The target is a DUF1871 domain-containing protein from Paenibacillus: MDKNLNEIKEIINEWNPIKIEPLLDDEYTVEVQLINDYLQKHEDITFSDLGEKINDIFDNKFKGYFIKTEESFYIAKKILKTK

The starting antibody Fv, with heavy (HC) and light (LC) chains each numbered sequentially, is: VH: QVQLQESGPGLVKPSETLSLTCTVSGGSINSGRYIWGWIRQPPGKGLEWIGSIFNNERINYNPSLKSRVTISVDTSKNQFSLKMNSMTAADTAVYYCARWILDDPGSDSPHPTEYIDYWGQGTLVTVSS VL: QSALTQPPSVSGAPGQRVAISCTGSSANIGAGYEVHWYQQLPRTAPKLLIYGANQRPSGVPDRFSGSQSGTSASLVITGLQPEDEADYFCQSRDDSGAYVVFGTGTKVTVL

Predicted structure:
Amino acid sequence: MDKNLNEIKEIINEWNPIKIEPLLDDEYTVEVQLINDYLQKHEDITFSDLGEKINDIFDNKFKGYFIKTEESFYIAKKILKTK
Amino acid sequence: QVQLQESGPGLVKPSETLSLTCTVSGGSINSGRYIWGWIRQPPGKGLEWIGSIFNNERINYNPSLKSRVTISVDTSKNQFSLKMNSMTAADTAVYYCARWILDDPGSDSPHPTEYIDYWGQGTLVTVSS
Amino acid sequence: QSALTQPPSVSGAPGQRVAISCTGSSANIGAGYEVHWYQQLPRTAPKLLIYGANQRPSGVPDRFSGSQSGTSASLVITGLQPEDEADYFCQSRDDSGAYVVFGTGTKVTVL
């Protein structure tokens, strides 16, 4: 079991950028997997690069509902700390 | 049971502003899974989306109508509203309020599933001098 | 923004099969947006018939089925009944994700 994947899920679900209520535990499963896959390919990633990727992932999935935000860079810092 | 009910004038003079309200009962407009919006249908013709609002924050309008349409929410009354300026005879239609559900089932679909699960009964608005 | 194209009308005798096409483009259905279908009986509001391309909500008979491939979708009614005489609209979204797009509508006539 990938411990980092579960930690990313917890961070993303707590953030809940679309503000879905009630939030299902698996609501962001695809987005979490995409973030994890990106981290696996980029060992020297900065929080700036990861934050931009997080914004792109959510903007692409939730066009019309998600607005790219500086919160994603804070979320990226949280995720990189779990590594 | 969620119900949507349109209210407002049935007759509007040319160049005036249409104001419609949708009252939601049996559920909260503050629920964060639903999108609330307006659709119109000219007599004998098809459906045209006017605009919608998600989470009292994300408003989207039909580009062809955007310059004269405003959608707003009154959470204290559990209502959302449509205001459409500069009405003409071409705006004569049945106006529906509607609720979309934003359903993201965890599938490999590239986008969330978003469909209308409740429609109001519709109200005819005639634009006539 | 572009509408989804449907035939203006289709007809069939009771018990027959009819199909309604919903033709879009890479700017909507082809961008991966699912197609939903609504039935509008005479002088009533539309109601949900099919969602997510092929899912039937509770209460919709299994003689209604939907499919989607590429830039198009299809609604099929088998065992056509007199009460199926109605207008049918498909619905998707454009590739910006912000705009709802309806089909032009199809009148089904039961002969």

Every structure and outcome here is computed, and none is measured.

HC R58, in CDR-H2, lies against target Y65 and I67 and hydrogen-bonds to Y65's backbone, so does R58->N reduce predicted affinity? No, it leaves it about as is. Asparagine keeps the Y65 contacts and loses I67, suggesting that arginine's reach and charge are dispensable.

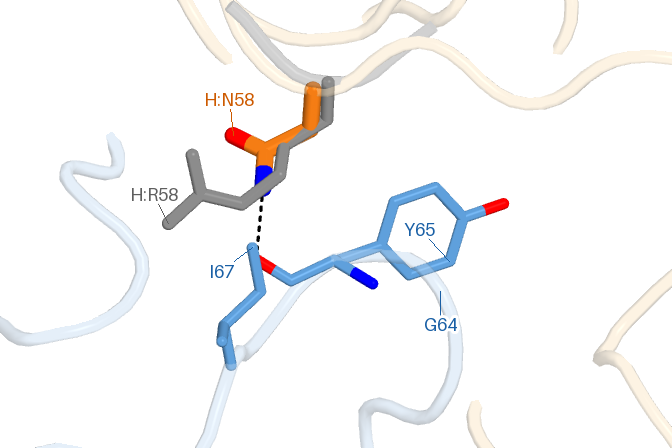
HC R58->N beside target G64, Y65 and I67, with the old side chain gray, the new one orange and the target blue. Dashes in these pictures mark polar contacts in a single prediction; only those that persist from model to model count as bonds in the text.

Does HC R33->Y + HC N55->Y + LC G97->L reduce predicted affinity, when R33 binds target E27 and P22's backbone, N55 the backbone of I18 and K19, and G97 grazes K63 and G64? Yes, it seems to decrease. No reliable pose emerges. Lost polar bonds or added bulk could be responsible.

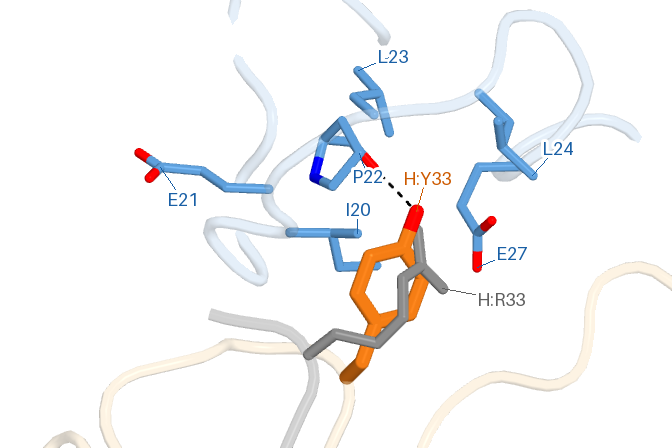
HC R33->Y beside target I20 through L24 and E27.

HC F54 rests on target I18 and Y65. Could F54->W give a tighter hold? No, the predicted hold is far looser. The pose becomes uncertain, perhaps because the larger indole cannot fit where a phenyl ring does.

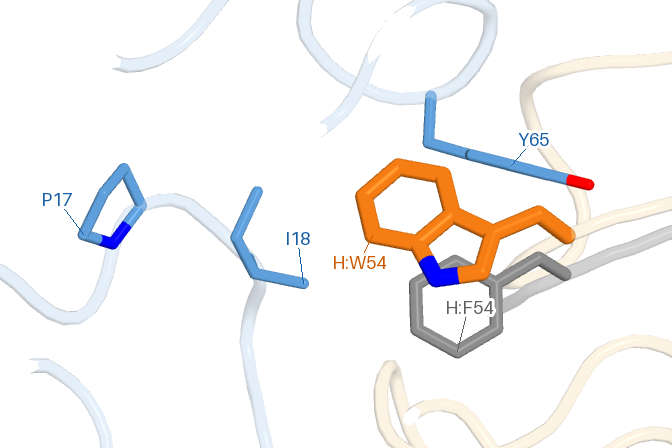
HC F54->W beside target P17, I18 and Y65.

With HC G32 skimming target K19 through E21, HC E114 hydrogen-bonding to Y65, and R33 and F54 as before, does HC G32->R + R33->N + F54->W + E114->K reduce predicted affinity? Yes, it reduces it, leaving no dependable pose. The tryptophan already hurts alone, so this mutant says little about the other substitutions.

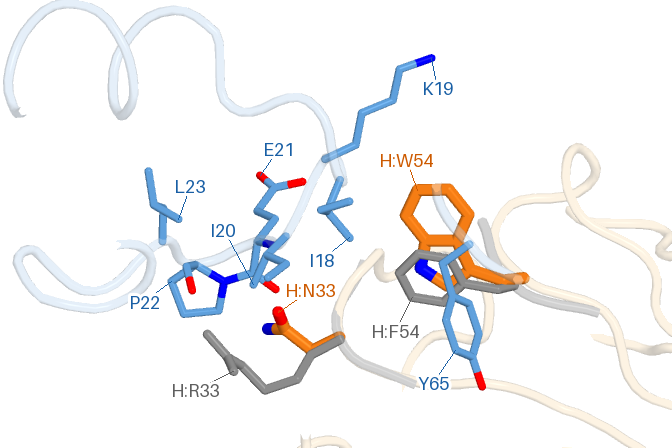
HC F54->W + R33->N, overlaid on the earlier pose, beside target I18 through L23 and Y65.

In CDR-H3, HC D104 pairs with target K61 and touches F62, close to E27 and E31. Does D104->S reduce predicted affinity? No, it seems to increase, and this becomes the running best. Serine keeps the F62 contact and hydrogen-bonds to E27. Relieving repulsion between acids probably outweighs the lost salt bridge.

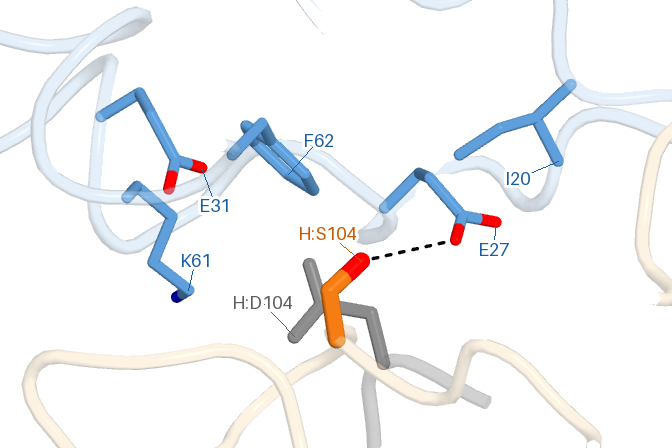
HC D104->S beside target I20, E27, E31, K61 and F62.

HC R58 now bonds to target G64's backbone while touching Y65 and I67. Could R58->I tighten the hold? No, the modelled hold stays similar, and the running best stands. Isoleucine retains only the packing on Y65, which, as with asparagine, appears to be enough.

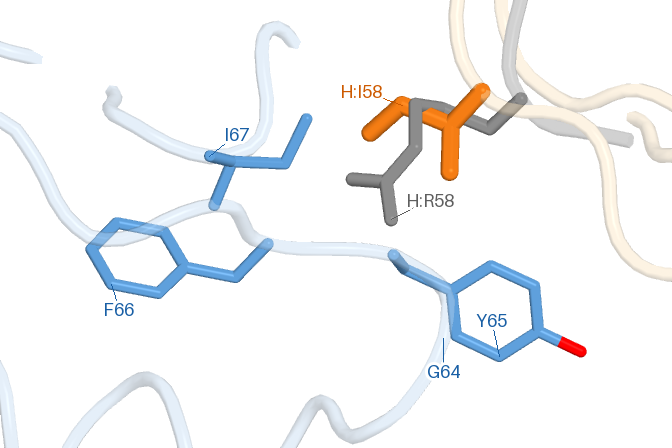
HC R58->I beside target G64 through I67.

HC G32 borders target K19 through E21, while HC S107 and S109 just reach V30 and K61, so does HC G32->E + S107->K + S109->R reduce predicted affinity? Yes, it reduces it. E32 meets target E21 and K107 meets T29, but R109 adds little, and contacts with I18 and F62 slip elsewhere. Like charges, E32 near E21 and R109 near K61, may be the cost.

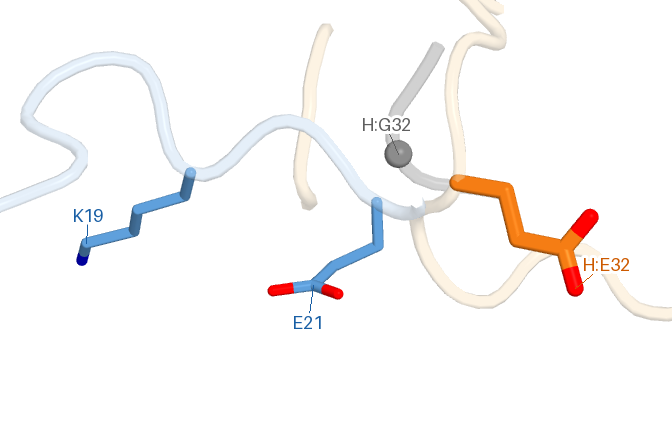
HC G32->E beside target K19 and E21.

Does HC G32->T + R58->L + L102->A + S104->Y reduce predicted affinity, given that G32 flanks target E21, R58 and L102 touch Y65, and S104 engages E27 and F62? Yes, it seems to fall sharply. No trustworthy pose remains. Tyrosine may crowd serine's small site, though the blame cannot be divided.

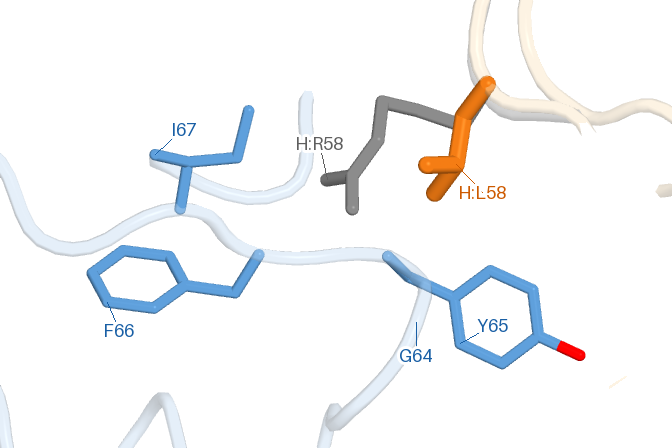
HC R58->L, overlaid on the earlier pose, beside target G64 through I67.

LC R93, in CDR-L3, leans on target K63 and bonds to its backbone. Could R93->K give a tighter hold? Yes, a tighter hold is predicted, making this the running best. Lysine hydrogen-bonds to target Y65, and HC H111 gains a bond to target N60's backbone. With charge preserved, the slimmer tip may let neighboring loops settle better.

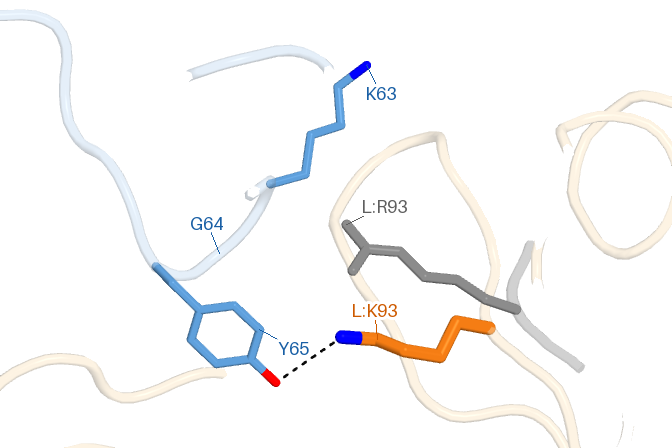
LC R93->K beside target K63, G64 and Y65.

Where HC R58 touches target Y65 and I67, HC N60 bonds to G64's backbone, and HC P112 rests on K61 and F62, does HC R58->I + N60->H + P112->A reduce predicted affinity? No, it raises it, and all three are carried forward. I58 lies on Y65, while H60 keeps the G64 bond and adds packing on G64 and Y65. A112 retains F62 and bonds backbone to backbone with K61, plausibly through the amide hydrogen that proline lacks. HC D103 also pairs with target K61, though S104 loses its contacts. Isoleucine alone was neutral earlier, which points to the other substitutions without separating them.

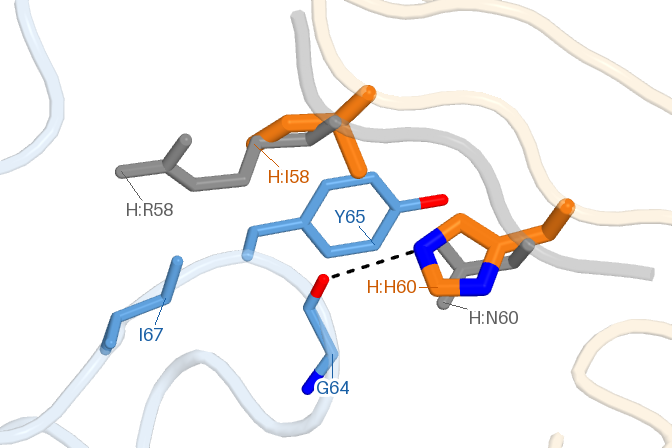
HC R58->I + N60->H beside target G64, Y65 and I67.

HC S31 brushes target E21, HC S52 brushes Y65, and LC Y33 and D95 graze K63. Does HC S31->G + HC S52->T + LC Y33->F + LC D95->E reduce predicted affinity? No, it seems steady, and the running best remains. F33 settles against K63 and E95 still grazes it, while G31 and T52 make no lasting contact. These mild changes at the rim apparently matter little overall.

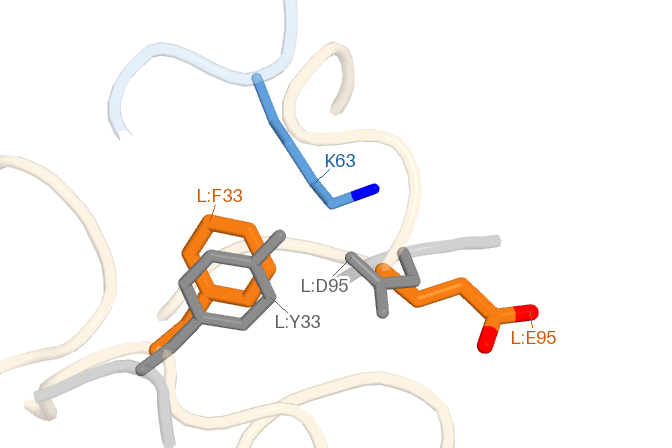
LC Y33->F + D95->E beside target K63.

Could HC T113->L, at a CDR-H3 position with no stable target contact, tighten the hold? No, the computed hold stays similar, so threonine stays. Leucine also finds no partner, so its added hydrophobic surface presumably goes unused.

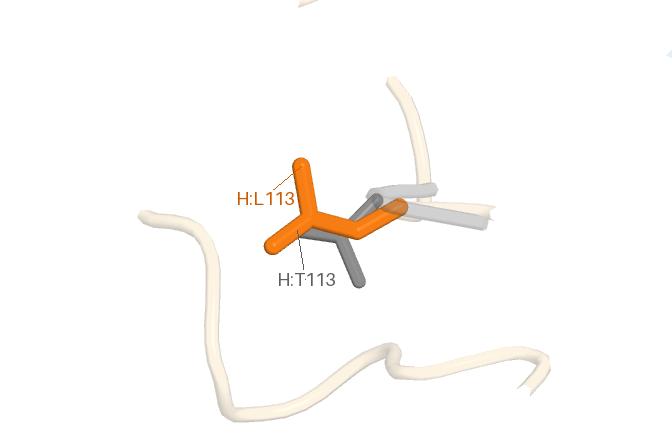
HC T113->L, with no target residue near enough to draw.

With HC P105 resting on target L24, and LC E34 and A53 off the interface, does HC P105->K + LC E34->A + LC A53->S reduce predicted affinity? No, it leaves it about as is, and nothing is kept. K105 lies along target D26 and E27 and forms a salt bridge with D26, while the LC positions stay out of contact. HC R33 loses packing on target I20 through P22, possibly offsetting the gain.

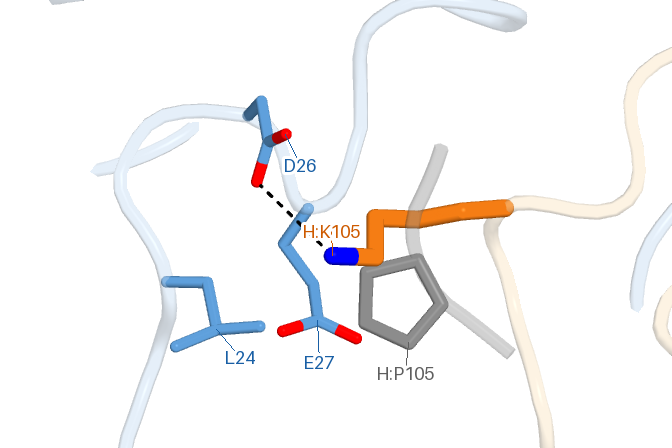
HC P105->K beside target L24, D26 and E27.

HC R33 covers target I20 through P22 and pairs with E27, HC S52 skims Y65, and LC Y99 rests on G64. Does HC R33->I + HC S52->V + LC Y99->E reduce predicted affinity? Yes, it seems to drop steeply. I33 scarcely reaches I20 and E27, V52 still skims Y65, and E99 loses contact. Every mutant replacing R33 fares worse, suggesting that its reach and charge matter, although it is never changed alone.

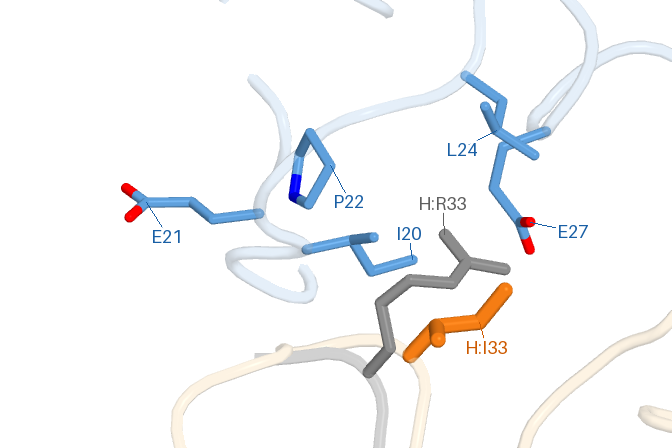
HC R33->I beside target I20, E21, P22, L24 and E27.

Could HC I29->V + HC I101->V + HC P105->K + LC Q55->K tighten the hold, when only P105 has a steady contact, with target L24? Yes, the predicted hold is tighter, giving a new running best. K105 again pairs with target D26, and HC S104 bonds to E27 and K61, while the other substituted residues stay out of contact. Those bonds also appeared in the earlier K105 mutant without a gain, so they do not fully explain this one. The accompanying substitutions may act indirectly.

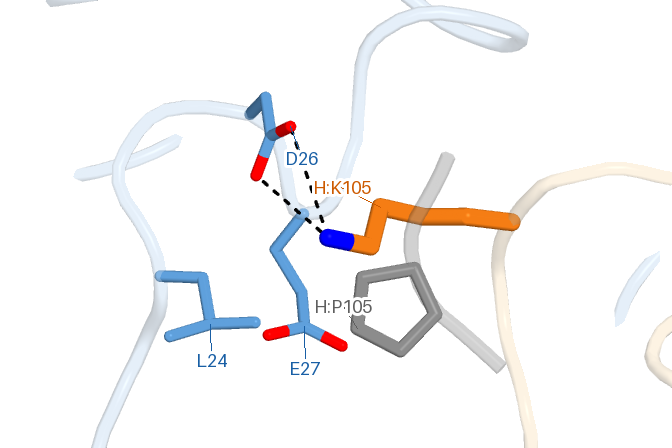
HC P105->K beside target L24, D26 and E27.

HC A112 touches target F62 and bonds backbone to backbone with K61, so does A112->D reduce predicted affinity? No, it leaves it essentially unchanged, and alanine stays. Aspartate keeps both contacts, suggesting that the backbone matters more here than the side chain.

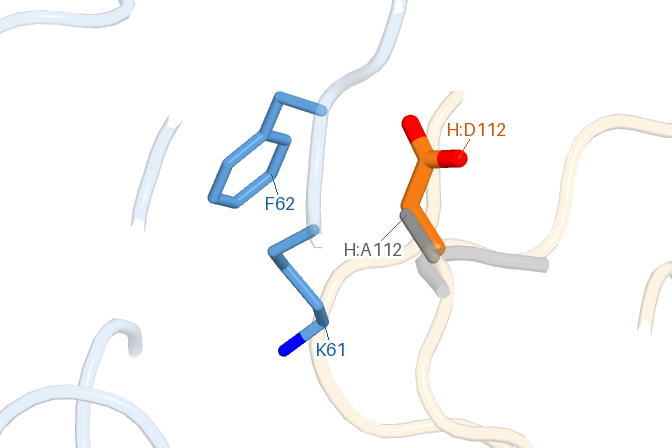
HC A112->D beside target K61 and F62.

The best design overall, predicted to bind far better than the start, carries HC I29->V + R58->I + N60->H + I101->V + D104->S + P105->K + P112->A and LC Q55->K + R93->K: VH: QVQLQESGPGLVKPSETLSLTCTVSGGSVNSGRYIWGWIRQPPGKGLEWIGSIFNNEIIHYNPSLKSRVTISVDTSKNQFSLKMNSMTAADTAVYYCARWVLDSKGSDSPHATEYIDYWGQGTLVTVSS VL: QSALTQPPSVSGAPGQRVAISCTGSSANIGAGYEVHWYQQLPRTAPKLLIYGANKRPSGVPDRFSGSQSGTSASLVITGLQPEDEADYFCQSKDDSGAYVVFGTGTKVTVL

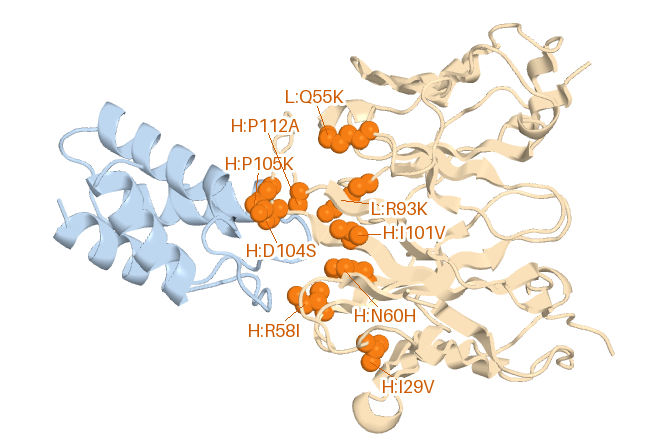
The final complex, with the target pale blue, the binder pale orange and the changed side chains as orange spheres.

What, then, does this target want? Around its D26 and E27, the predictions favor positive or small polar partners: arginine at HC 33, serine at HC 104 and, in the right company, lysine at HC 105. Around its Y65, they favor close packing from HC I35, F54 and H60, with HC 58 tolerating several side chains. Along its N60 through G64, they favor backbone hydrogen bonds from HC H60, H111, a non-proline at HC 112, and LC K93, which ends up bonded to K63. HC N55 and E57 hold target K19, and LC Y99 covers K63 and G64.

The predictions argue against tryptophan at HC 54 and an acid at HC 104. Less certainly, because the evidence comes from combined substitutions, they disfavor replacing HC R33 or adding a side chain to HC G32, whose backbone bonds to target E21 in the final design.